# Mutating a nanobody against the monooxygenase YdhR

The target is YdhR, a bacterial monooxygenase, and the binder is a 123-residue nanobody with three binding loops, CDR1, CDR2 and CDR3.

Target sequence: MFNTMETPMPATLLHIDFAFPGPWGSALAEACRDLAADIATEPGLRWKMWGEDPESGHASGEYLFDCREHAQRYLDKHLPRLAAFGATEVHARLFDINAPLSAATRAPVTA

Starting nanobody: QLQLQESGPGLVKPSETLSLTCTVSGGSITGNIAFWGWIRQPPGKGLEWIGDILYVGITHYNPSLENRVTISVDTSKNQFSLKLSSVTAADTAVYYCARRDFQSLDPLAVDVRGQGTLVTVSS

This is the structural model for those sequences.
């Protein structure tokens, strides 16, 4: 795709947080190894940070996508999967990246 | 290499509880996430999903059966089980245990299935 390979796009941050029954830590990493590999191939995804707070029983994902359309498509696919894994109280929101502020704090976002 | 084998009584009286166990070999129920489930095929009919379980205990049941179904896992024996209460002749079917990959949201799109065991409900 000629135009899309080098076209600068406003990056999108997808935030999802949810209550989660576990497991946590290394057990979570093992349980989600293939899921993480699948997510790594998601169209438009630049990276995902996996958050967990076992004390409160909550987990999160912070995703950097090339654009809102890719982020929304992923979210629509992922929400039923999260529910199937036992997630509840799911909150999701898309944000446009503020590139100058993010760069000033060394975030790895688009130039 | 992953193999699933159903076991349990082939004959159950009406109103009693159908109980089956699936023994998993060549792989572990614990570790990477998957749905461990039960499906059935009544005589002359198509496949019907009963329910499934993640090894941490999260269950999903077919709404038409959910008030009669319990699925459980015993990770120490690498087994999971089905209990279906208050059976009638309509519950006569071949019962299969199965593994469904985490990527599939179609509960009948399983990637490993047992050979199946016929359970007959008869007075």
């Amino acid at each position: 795709m000629f135009n899309t390979m080098e076209t600068p796009m406003p990056a999108t941050l997808l935030h999802i947080d949810f209550a989660f029954p576990g497991p946590w830590g290394s057990a979570l990493a093992e349980a989600c190894r293939d899921l993480a590999a699948d997510i790594a191939t998601e169209p438009g995804l630049r990276w995902k940070m996996w958050g967990e707070d076992p004390e409160s029983g909550h987990a999160s994902g912070e995703y950097l996508f090339d654009c809102r359309e890719h982020a929304q498509r992923y979210l629509d696919k992922h929400l039923p999967r999260l529910a199937a894994f036992g997630a509840t109280e799911v909150h999701a929101r898309l944000f446009d990246i503020n590139a100058p502020l993010s760069a000033a704090t060394r975030a790895p976002v688009t130039a | 290499q992953l193999q699933l084998q159903e076991s349990g009584p082939g004959l159950v009286k009406p109103s009693e509880t159908l109980s089956l166990t699936c023994t998993v070999s060549g792989g572990s129920i614990t570790g990477n996430i998957a749905f461990w489930g039960w499906i059935r095929q009544p005589p002359g009919k198509g496949l019907e999903w009963i329910g499934d379980i993640l090894y941490v205990g999260i269950t999903h049941y077919n709404p038409s059966l959910e008030n009669r179904v319990t699925i459980s896992v015993d990770t120490s024996k690498n087994q999971f089980s089905l209990k279906l209460s208050s059976v009638t002749a309509a519950d006569t079917a071949v019962y299969y245990c199965a593994r469904r990959d985490f990527q599939s949201l179609d509960p009948l799109a399983v990637d490993v299935r047992g050979q199946g065991t016929l359970v007959t409900v008869s007075s």

The site includes two helical stretches of YdhR, one carrying Ala31, Asp34, Leu35 and Asp38, the other Ala84 and Phe85, with loop residues Pro21 and Gly86 nearby. Numbering is sequential along each chain and follows no antibody scheme.

All structures are computed, and each effect comes from comparing predicted interfaces, not from measurement. Every round mutates the baseline, the best design so far, and is judged against it.

## Round 1: N32K+H60M

Binder Asn32 hydrogen-bonds to target Asp34, and binder His60 to the backbone of target Ala84. What happens when they become lysine and methionine?

Prediction: The pair is predicted to weaken binding greatly, and no reliable bound arrangement emerges. Lost hydrogen bonds may be responsible, though the two mutations cannot be separated.

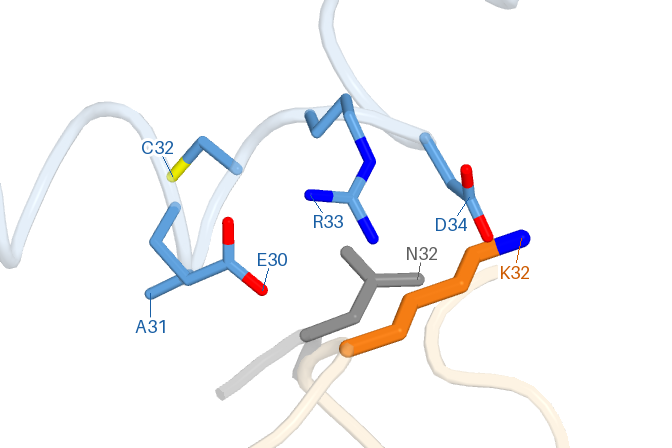
N32K laid onto the earlier pose, with the old side chain gray, the new one orange, and target residues Glu30 through Asp34 blue. Only one of the repeated predictions is pictured each time, with dashes for its possible hydrogen bonds; the discussion ignores those that don't recur across predictions.

## Round 2: I58S+F102E

Binder Ile58 touches target Pro21 and Gly86, while binder Phe102 lies against target Asp34, Leu35, Asp38 and Phe85. How do serine and glutamate fare in their places?

Prediction: The predicted effect is strongly negative, and the nanobody's placement becomes uncertain. Both mutations remove hydrophobic surface, and the glutamate may also be repelled by the target's aspartates.

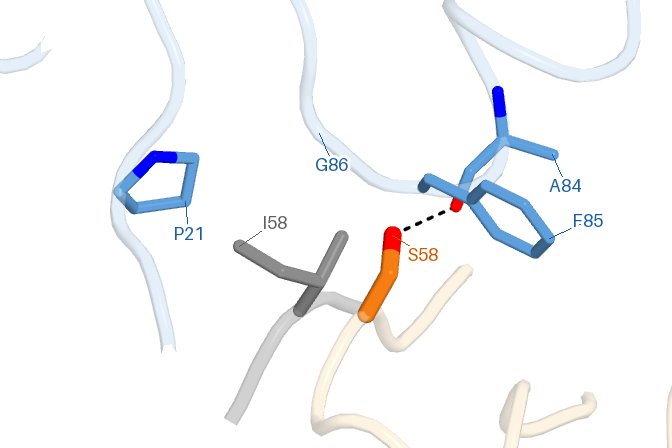
I58S beside target Pro21, Ala84, Phe85 and Gly86.

## Round 3: T30I+N32S

Binder Thr30 has no steady target contact, whereas nearby Asn32 hydrogen-bonds to target Asp34. What do isoleucine and serine do here in CDR1?

Prediction: Together they are predicted to diminish binding sharply. No convincing complex forms, perhaps because serine cannot reproduce the asparagine's bonds, or because isoleucine disturbs the loop.

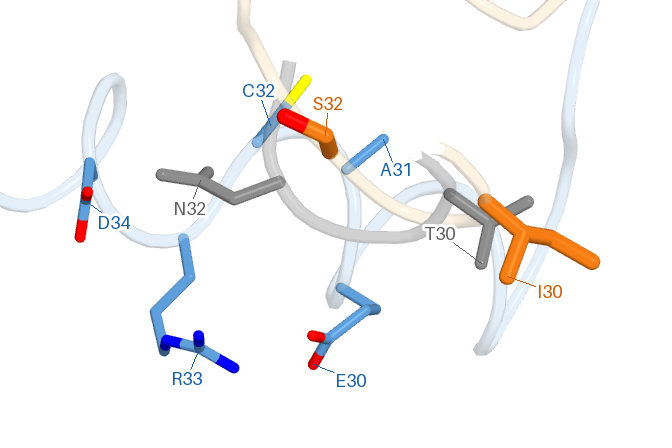
T30I+N32S overlaid on the earlier pose near target Glu30 through Asp34.

## Round 4: L54P

Leu54, in the binder's CDR2, rests against target Phe85. What follows if it becomes proline?

Prediction: L54P is predicted to strengthen binding and enters the baseline. Pro54 still touches target Phe85, but the nanobody shifts. Binder Tyr55 gains contact with that same ring and a hydrogen bond to the backbone of target Gly22, and binder Ile33 reaches target Phe20. In exchange, binder Asn32 loses its hold on target Asp34. Proline is compact and restricts the backbone, which probably lets CDR2 settle more closely while keeping a nonpolar contact.

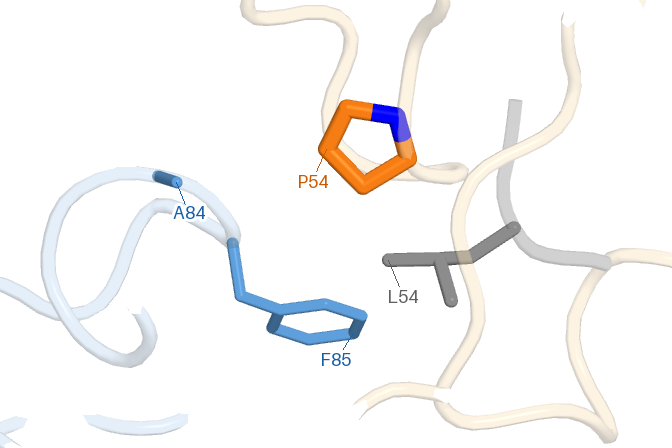
L54P beside target Ala84 and Phe85.

## Round 5: F35L+I58Y

Binder Phe35 covers target Ala84 and Phe85, and binder Ile58 meets target Gly86. What comes of a smaller leucine at the first position and a larger tyrosine at the second?

Prediction: Binding is predicted to weaken greatly, with no dependable placement on the target. Leucine may leave a gap where the ring was, or tyrosine may crowd its surroundings; this round cannot tell which.

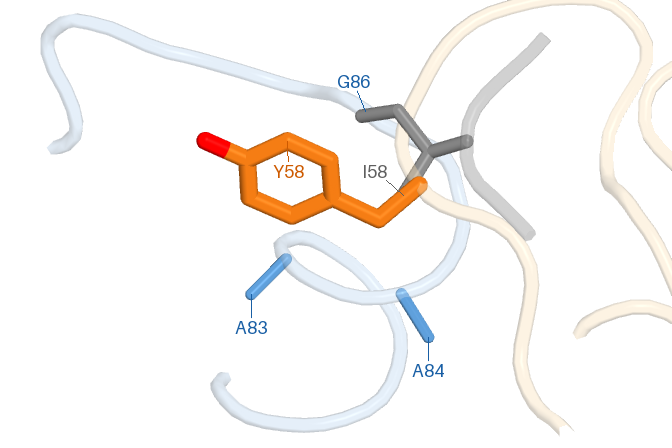
I58Y overlaid on the earlier pose near target Ala83, Ala84 and Gly86.

## Round 6: Y55L

Binder Tyr55 touches target Pro21 and Phe85 and hydrogen-bonds to the Gly22 backbone. How does leucine compare?

Prediction: The predicted effect is strongly negative, leaving the complex unresolved. Leucine is hydrophobic but has neither a flat ring nor a hydroxyl, so it probably cannot combine packing with a hydrogen bond as tyrosine does.

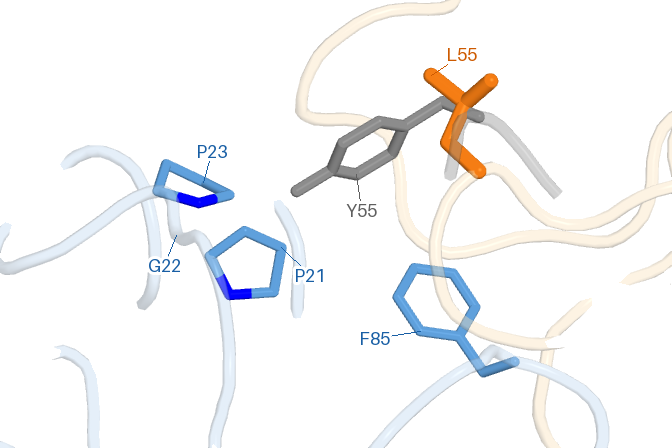
Y55L overlaid on the earlier pose near target Pro21, Gly22, Pro23 and Phe85.

## Round 7: F102Y

Binder Phe102 now sits among target Leu35, His78, Arg81, Leu82 and Phe85. What does adding a hydroxyl to its ring do?

Prediction: F102Y is predicted to diminish binding severely, and the nanobody finds no reliable position. The ring occupies a largely nonpolar space between the helices, where a hydroxyl would likely lack room or give up water without finding a partner.

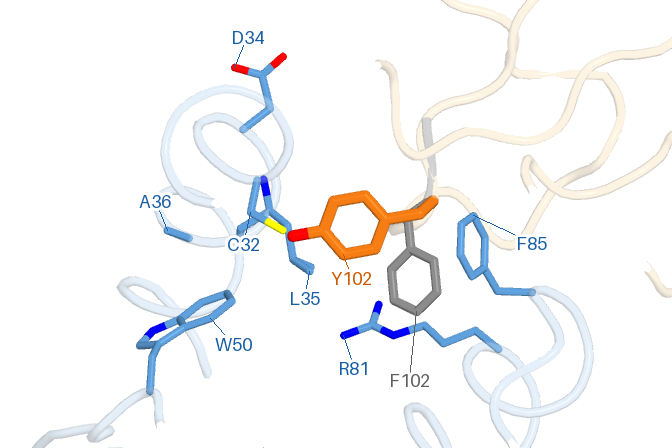
F102Y overlaid on the earlier pose near target Asp34, Leu35, Arg81 and Phe85.

## Round 8: P54S

Binder Pro54 lies against target Phe85. What is the effect of a small, polar serine?

Prediction: Serine is predicted to weaken binding by a wide margin. No trustworthy arrangement results, plausibly because serine offers the target's ring little nonpolar surface, which both proline and leucine supply.

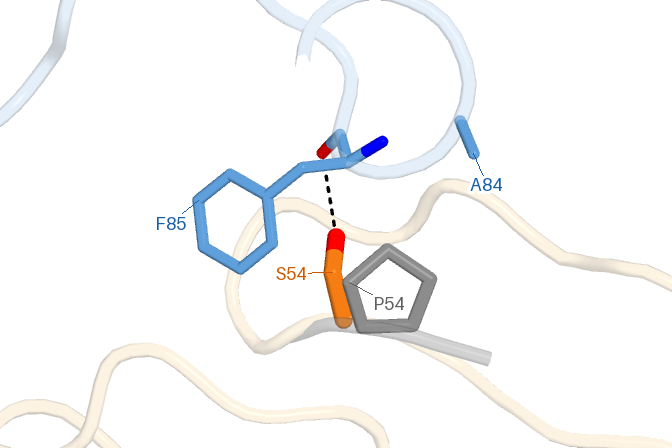
P54S beside target Ala84 and Phe85.

## Round 9: P54E

What if the same binder proline, touching target Phe85, becomes glutamate?

Prediction: The predicted effect is strongly negative, and the binding geometry is uncertain. Burying a negative charge against a phenyl ring is probably costly.

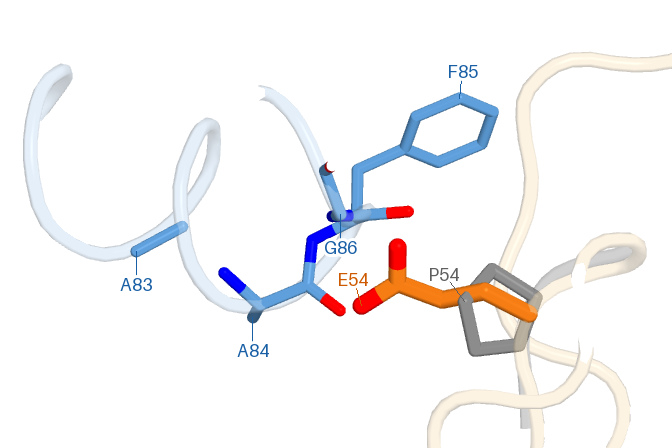
P54E overlaid on the earlier pose near target Ala83 through Gly86.

## Round 10: Y55R

Binder Tyr55 spans target Pro21 and Phe85 while bonding to the Gly22 backbone. How does arginine, another hydrogen-bond donor, fare?

Prediction: Y55R is predicted to diminish binding greatly, with no well-defined complex. A flexible, charged chain seems a poor substitute for a rigid ring between these nonpolar residues.

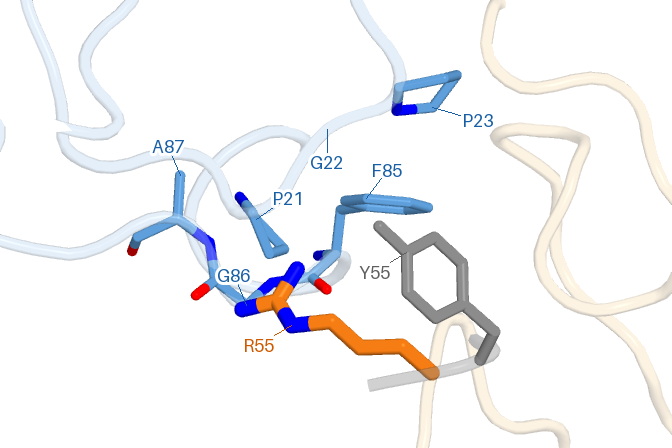
Y55R overlaid on the earlier pose near target Pro21, Gly22, Phe85 and Gly86.

## Round 11: Q103F

Gln103, in the binder's CDR3, touches target Leu35 and Asp38. What does phenylalanine bring?

Prediction: The predicted effect is negative, so the baseline stands. Phe103 keeps both contacts and adds target Asp34, while binder Ile33 reaches target Cys32. Binder Asp101 is no longer close to the like-charged target Asp34, but binder Leu105 loses target Lys77. These mixed changes do not clearly explain the result; polar glutamine may simply suit the acidic surroundings better.

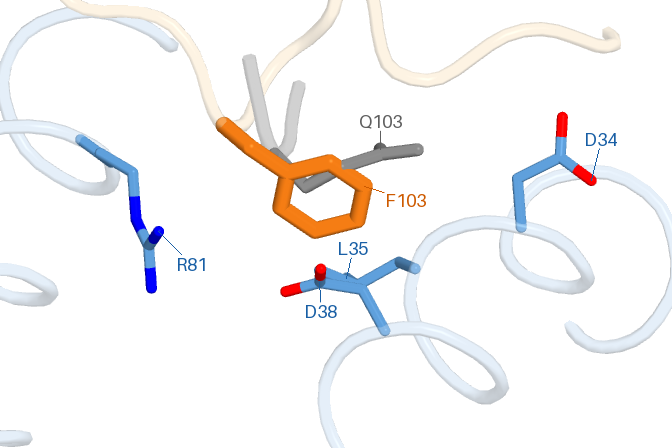
Q103F beside target Asp34, Leu35, Asp38 and Arg81.

## Round 12: I33W

Binder Ile33 contacts target Phe20, Ala31 and Phe85. What happens with the much larger tryptophan?

Prediction: I33W is predicted to boost binding greatly and joins L54P in the baseline. Trp33 touches target Phe18, Phe20, Leu28, Cys32, Leu35 and Phe85. These residues line a hydrophobic pocket, and the broad indole ring probably fills space that isoleucine leaves empty.

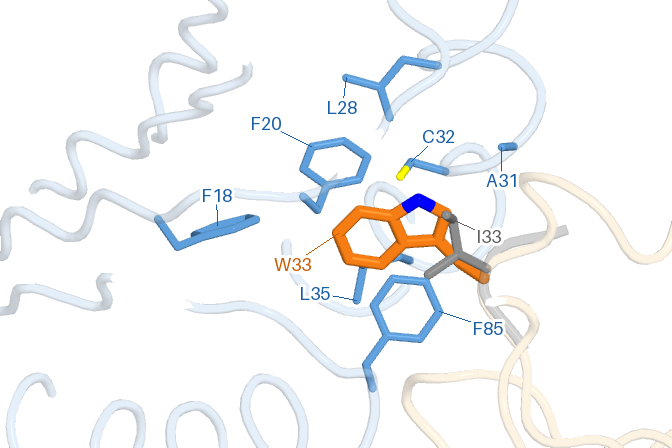
I33W among target Phe18, Phe20, Leu28, Cys32, Leu35 and Phe85.

## Round 13: H60G

Binder His60 leans on target Ala84 and hydrogen-bonds to its backbone. What results from removing the side chain?

Prediction: Glycine is predicted to weaken binding sharply, and the nanobody can no longer be placed reliably. The histidine's bond and packing appear important even with Trp33 present, although glycine's flexibility may add to the loss.

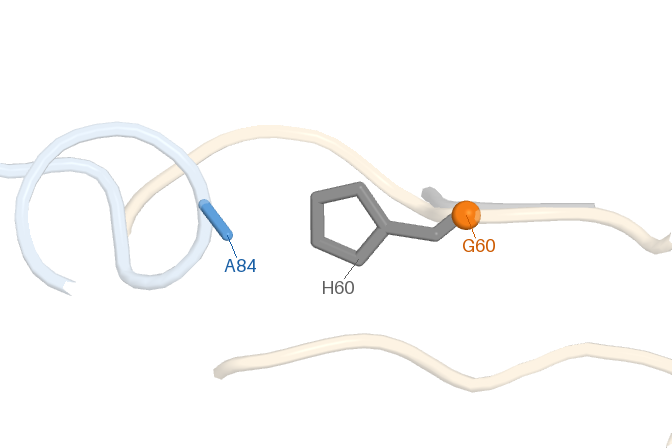
H60G overlaid on the earlier pose near target Ala84.

## Round 14: I58Y+D101E

Binder Ile58 touches target Gly86, and binder Asp101 sits near the like-charged target Asp34. How do tyrosine and glutamate compare?

Prediction: The predicted effect is about neutral, and neither mutation is kept. Tyr58 still meets target Gly86, and Glu101 preserves the repulsion. Tyrosine's apparent tolerance here casts suspicion on F35L in round 5, though the baseline has since changed.

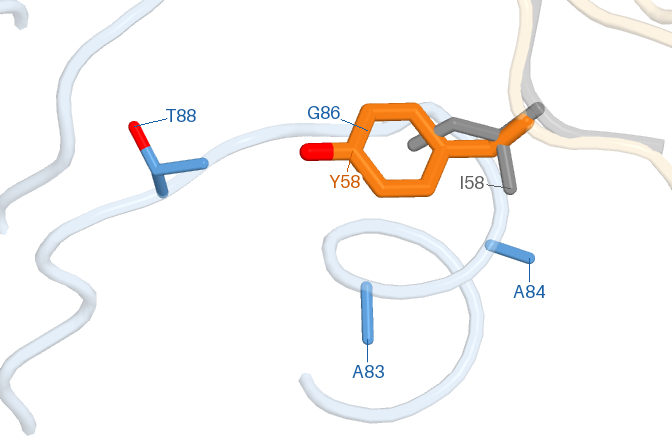
I58Y beside target Ala83, Ala84, Gly86 and Thr88.

## Round 15: N32S+D101L

Binder Asn32 now only grazes target Phe85, while binder Asp101 still faces target Asp34. What follows from serine and leucine?

Prediction: The pair is predicted to strengthen binding, and both are carried forward. Leu101 rests against target Asp34, Ser32 brushes target Ala31, and binder Trp33 gains a backbone-to-backbone hydrogen bond with that alanine. Relief of charge repulsion is a likely contributor, but neither mutation can be credited alone. Unlike in round 3, Asn32 has no hydrogen bonds to the target to lose.

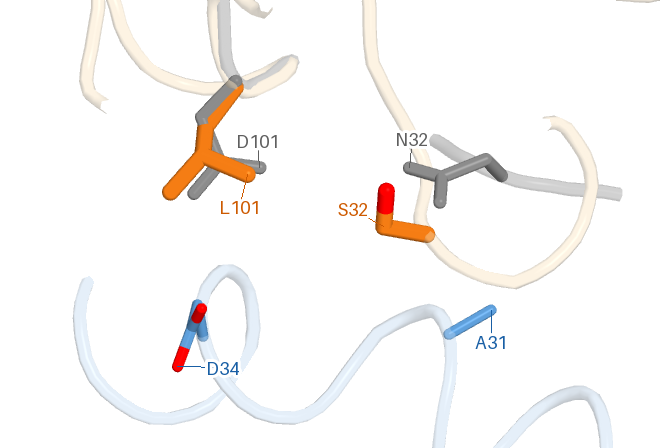
N32S+D101L beside target Ala31 and Asp34.

## Round 16: G31N

Binder Gly31 makes only glancing contact with target Glu30 and Ala31. What does an asparagine side chain change?

Prediction: G31N is predicted to diminish binding and is set aside. Asn31 makes the same faint contacts, while binder Tyr55 loses target Pro21. Glycine may permit a loop shape that seats the nanobody better, but the local contacts offer no explanation.

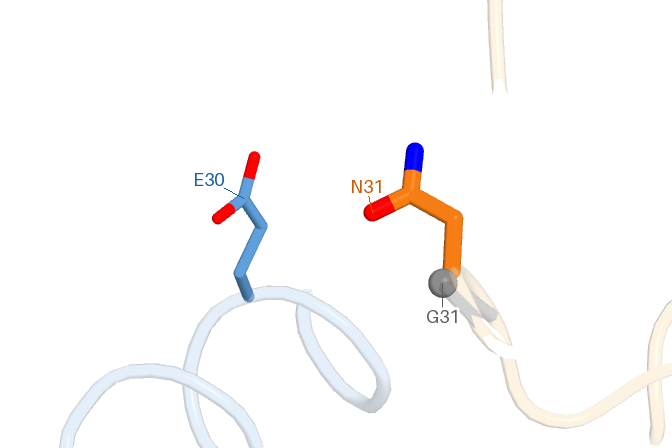
G31N beside target Glu30.

## Round 17: P54Y

Binder Pro54 sits against target Phe85. What happens when tyrosine brings a ring of its own?

Prediction: The predicted effect is strongly negative, so proline stays. Tyr54 still touches target Phe85, but its neighbor Tyr55 loses target Pro21, Phe85 and the Gly22 hydrogen bond. The added bulk probably pushes that neighbor out of place.

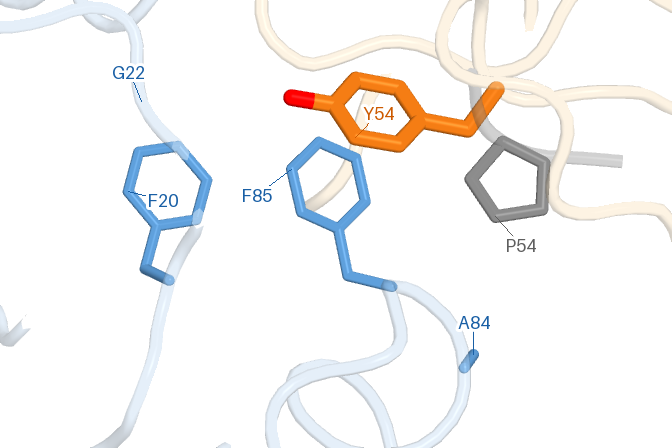
P54Y beside target Phe20, Gly22, Ala84 and Phe85.

## The best design: N32S+I33W+L54P+D101L

Together, these mutations are predicted to boost binding greatly over the start, and the interface is modelled with confidence.

Final nanobody: QLQLQESGPGLVKPSETLSLTCTVSGGSITGSWAFWGWIRQPPGKGLEWIGDIPYVGITHYNPSLENRVTISVDTSKNQFSLKLSSVTAADTAVYYCARRLFQSLDPLAVDVRGQGTLVTVSS

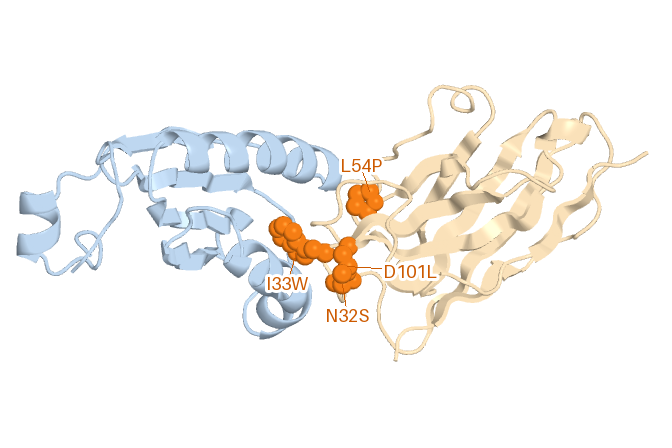
The whole final complex, with the target pale blue, the binder pale orange and the side chains that differ from the start as orange spheres.

## What does YdhR want from a binder?

The predictions favor closely fitted hydrophobic side chains around target Phe85. On the binder, that means tryptophan at 33 for the pocket reaching target Phe18 and Leu28, phenylalanine at 102 between the helices, and probably phenylalanine at 35, which is changed only in a pair. Compact, nonpolar proline at 54 appears to give Tyr55 room to pack. Binder Trp33, Tyr55 and His60 also hydrogen-bond to the target backbone at Ala31, Gly22 and Ala84, respectively.

Near the target's acidic Asp34 and Asp38, the favored binder residues are uncharged: leucine at 101, introduced together with serine at 32, and glutamine at 103. Glycine is preferred to asparagine at 31, while 58 seems able to take isoleucine or tyrosine.

The predictions disfavor polar, charged or bulky aromatic residues at binder position 54, leucine or arginine at 55, removal of the His60 side chain, and a hydroxyl on the ring at 102. A larger side chain is expected to help where it has a pocket to fill, but extra contact alone, as with Phe103, does not ensure a better design.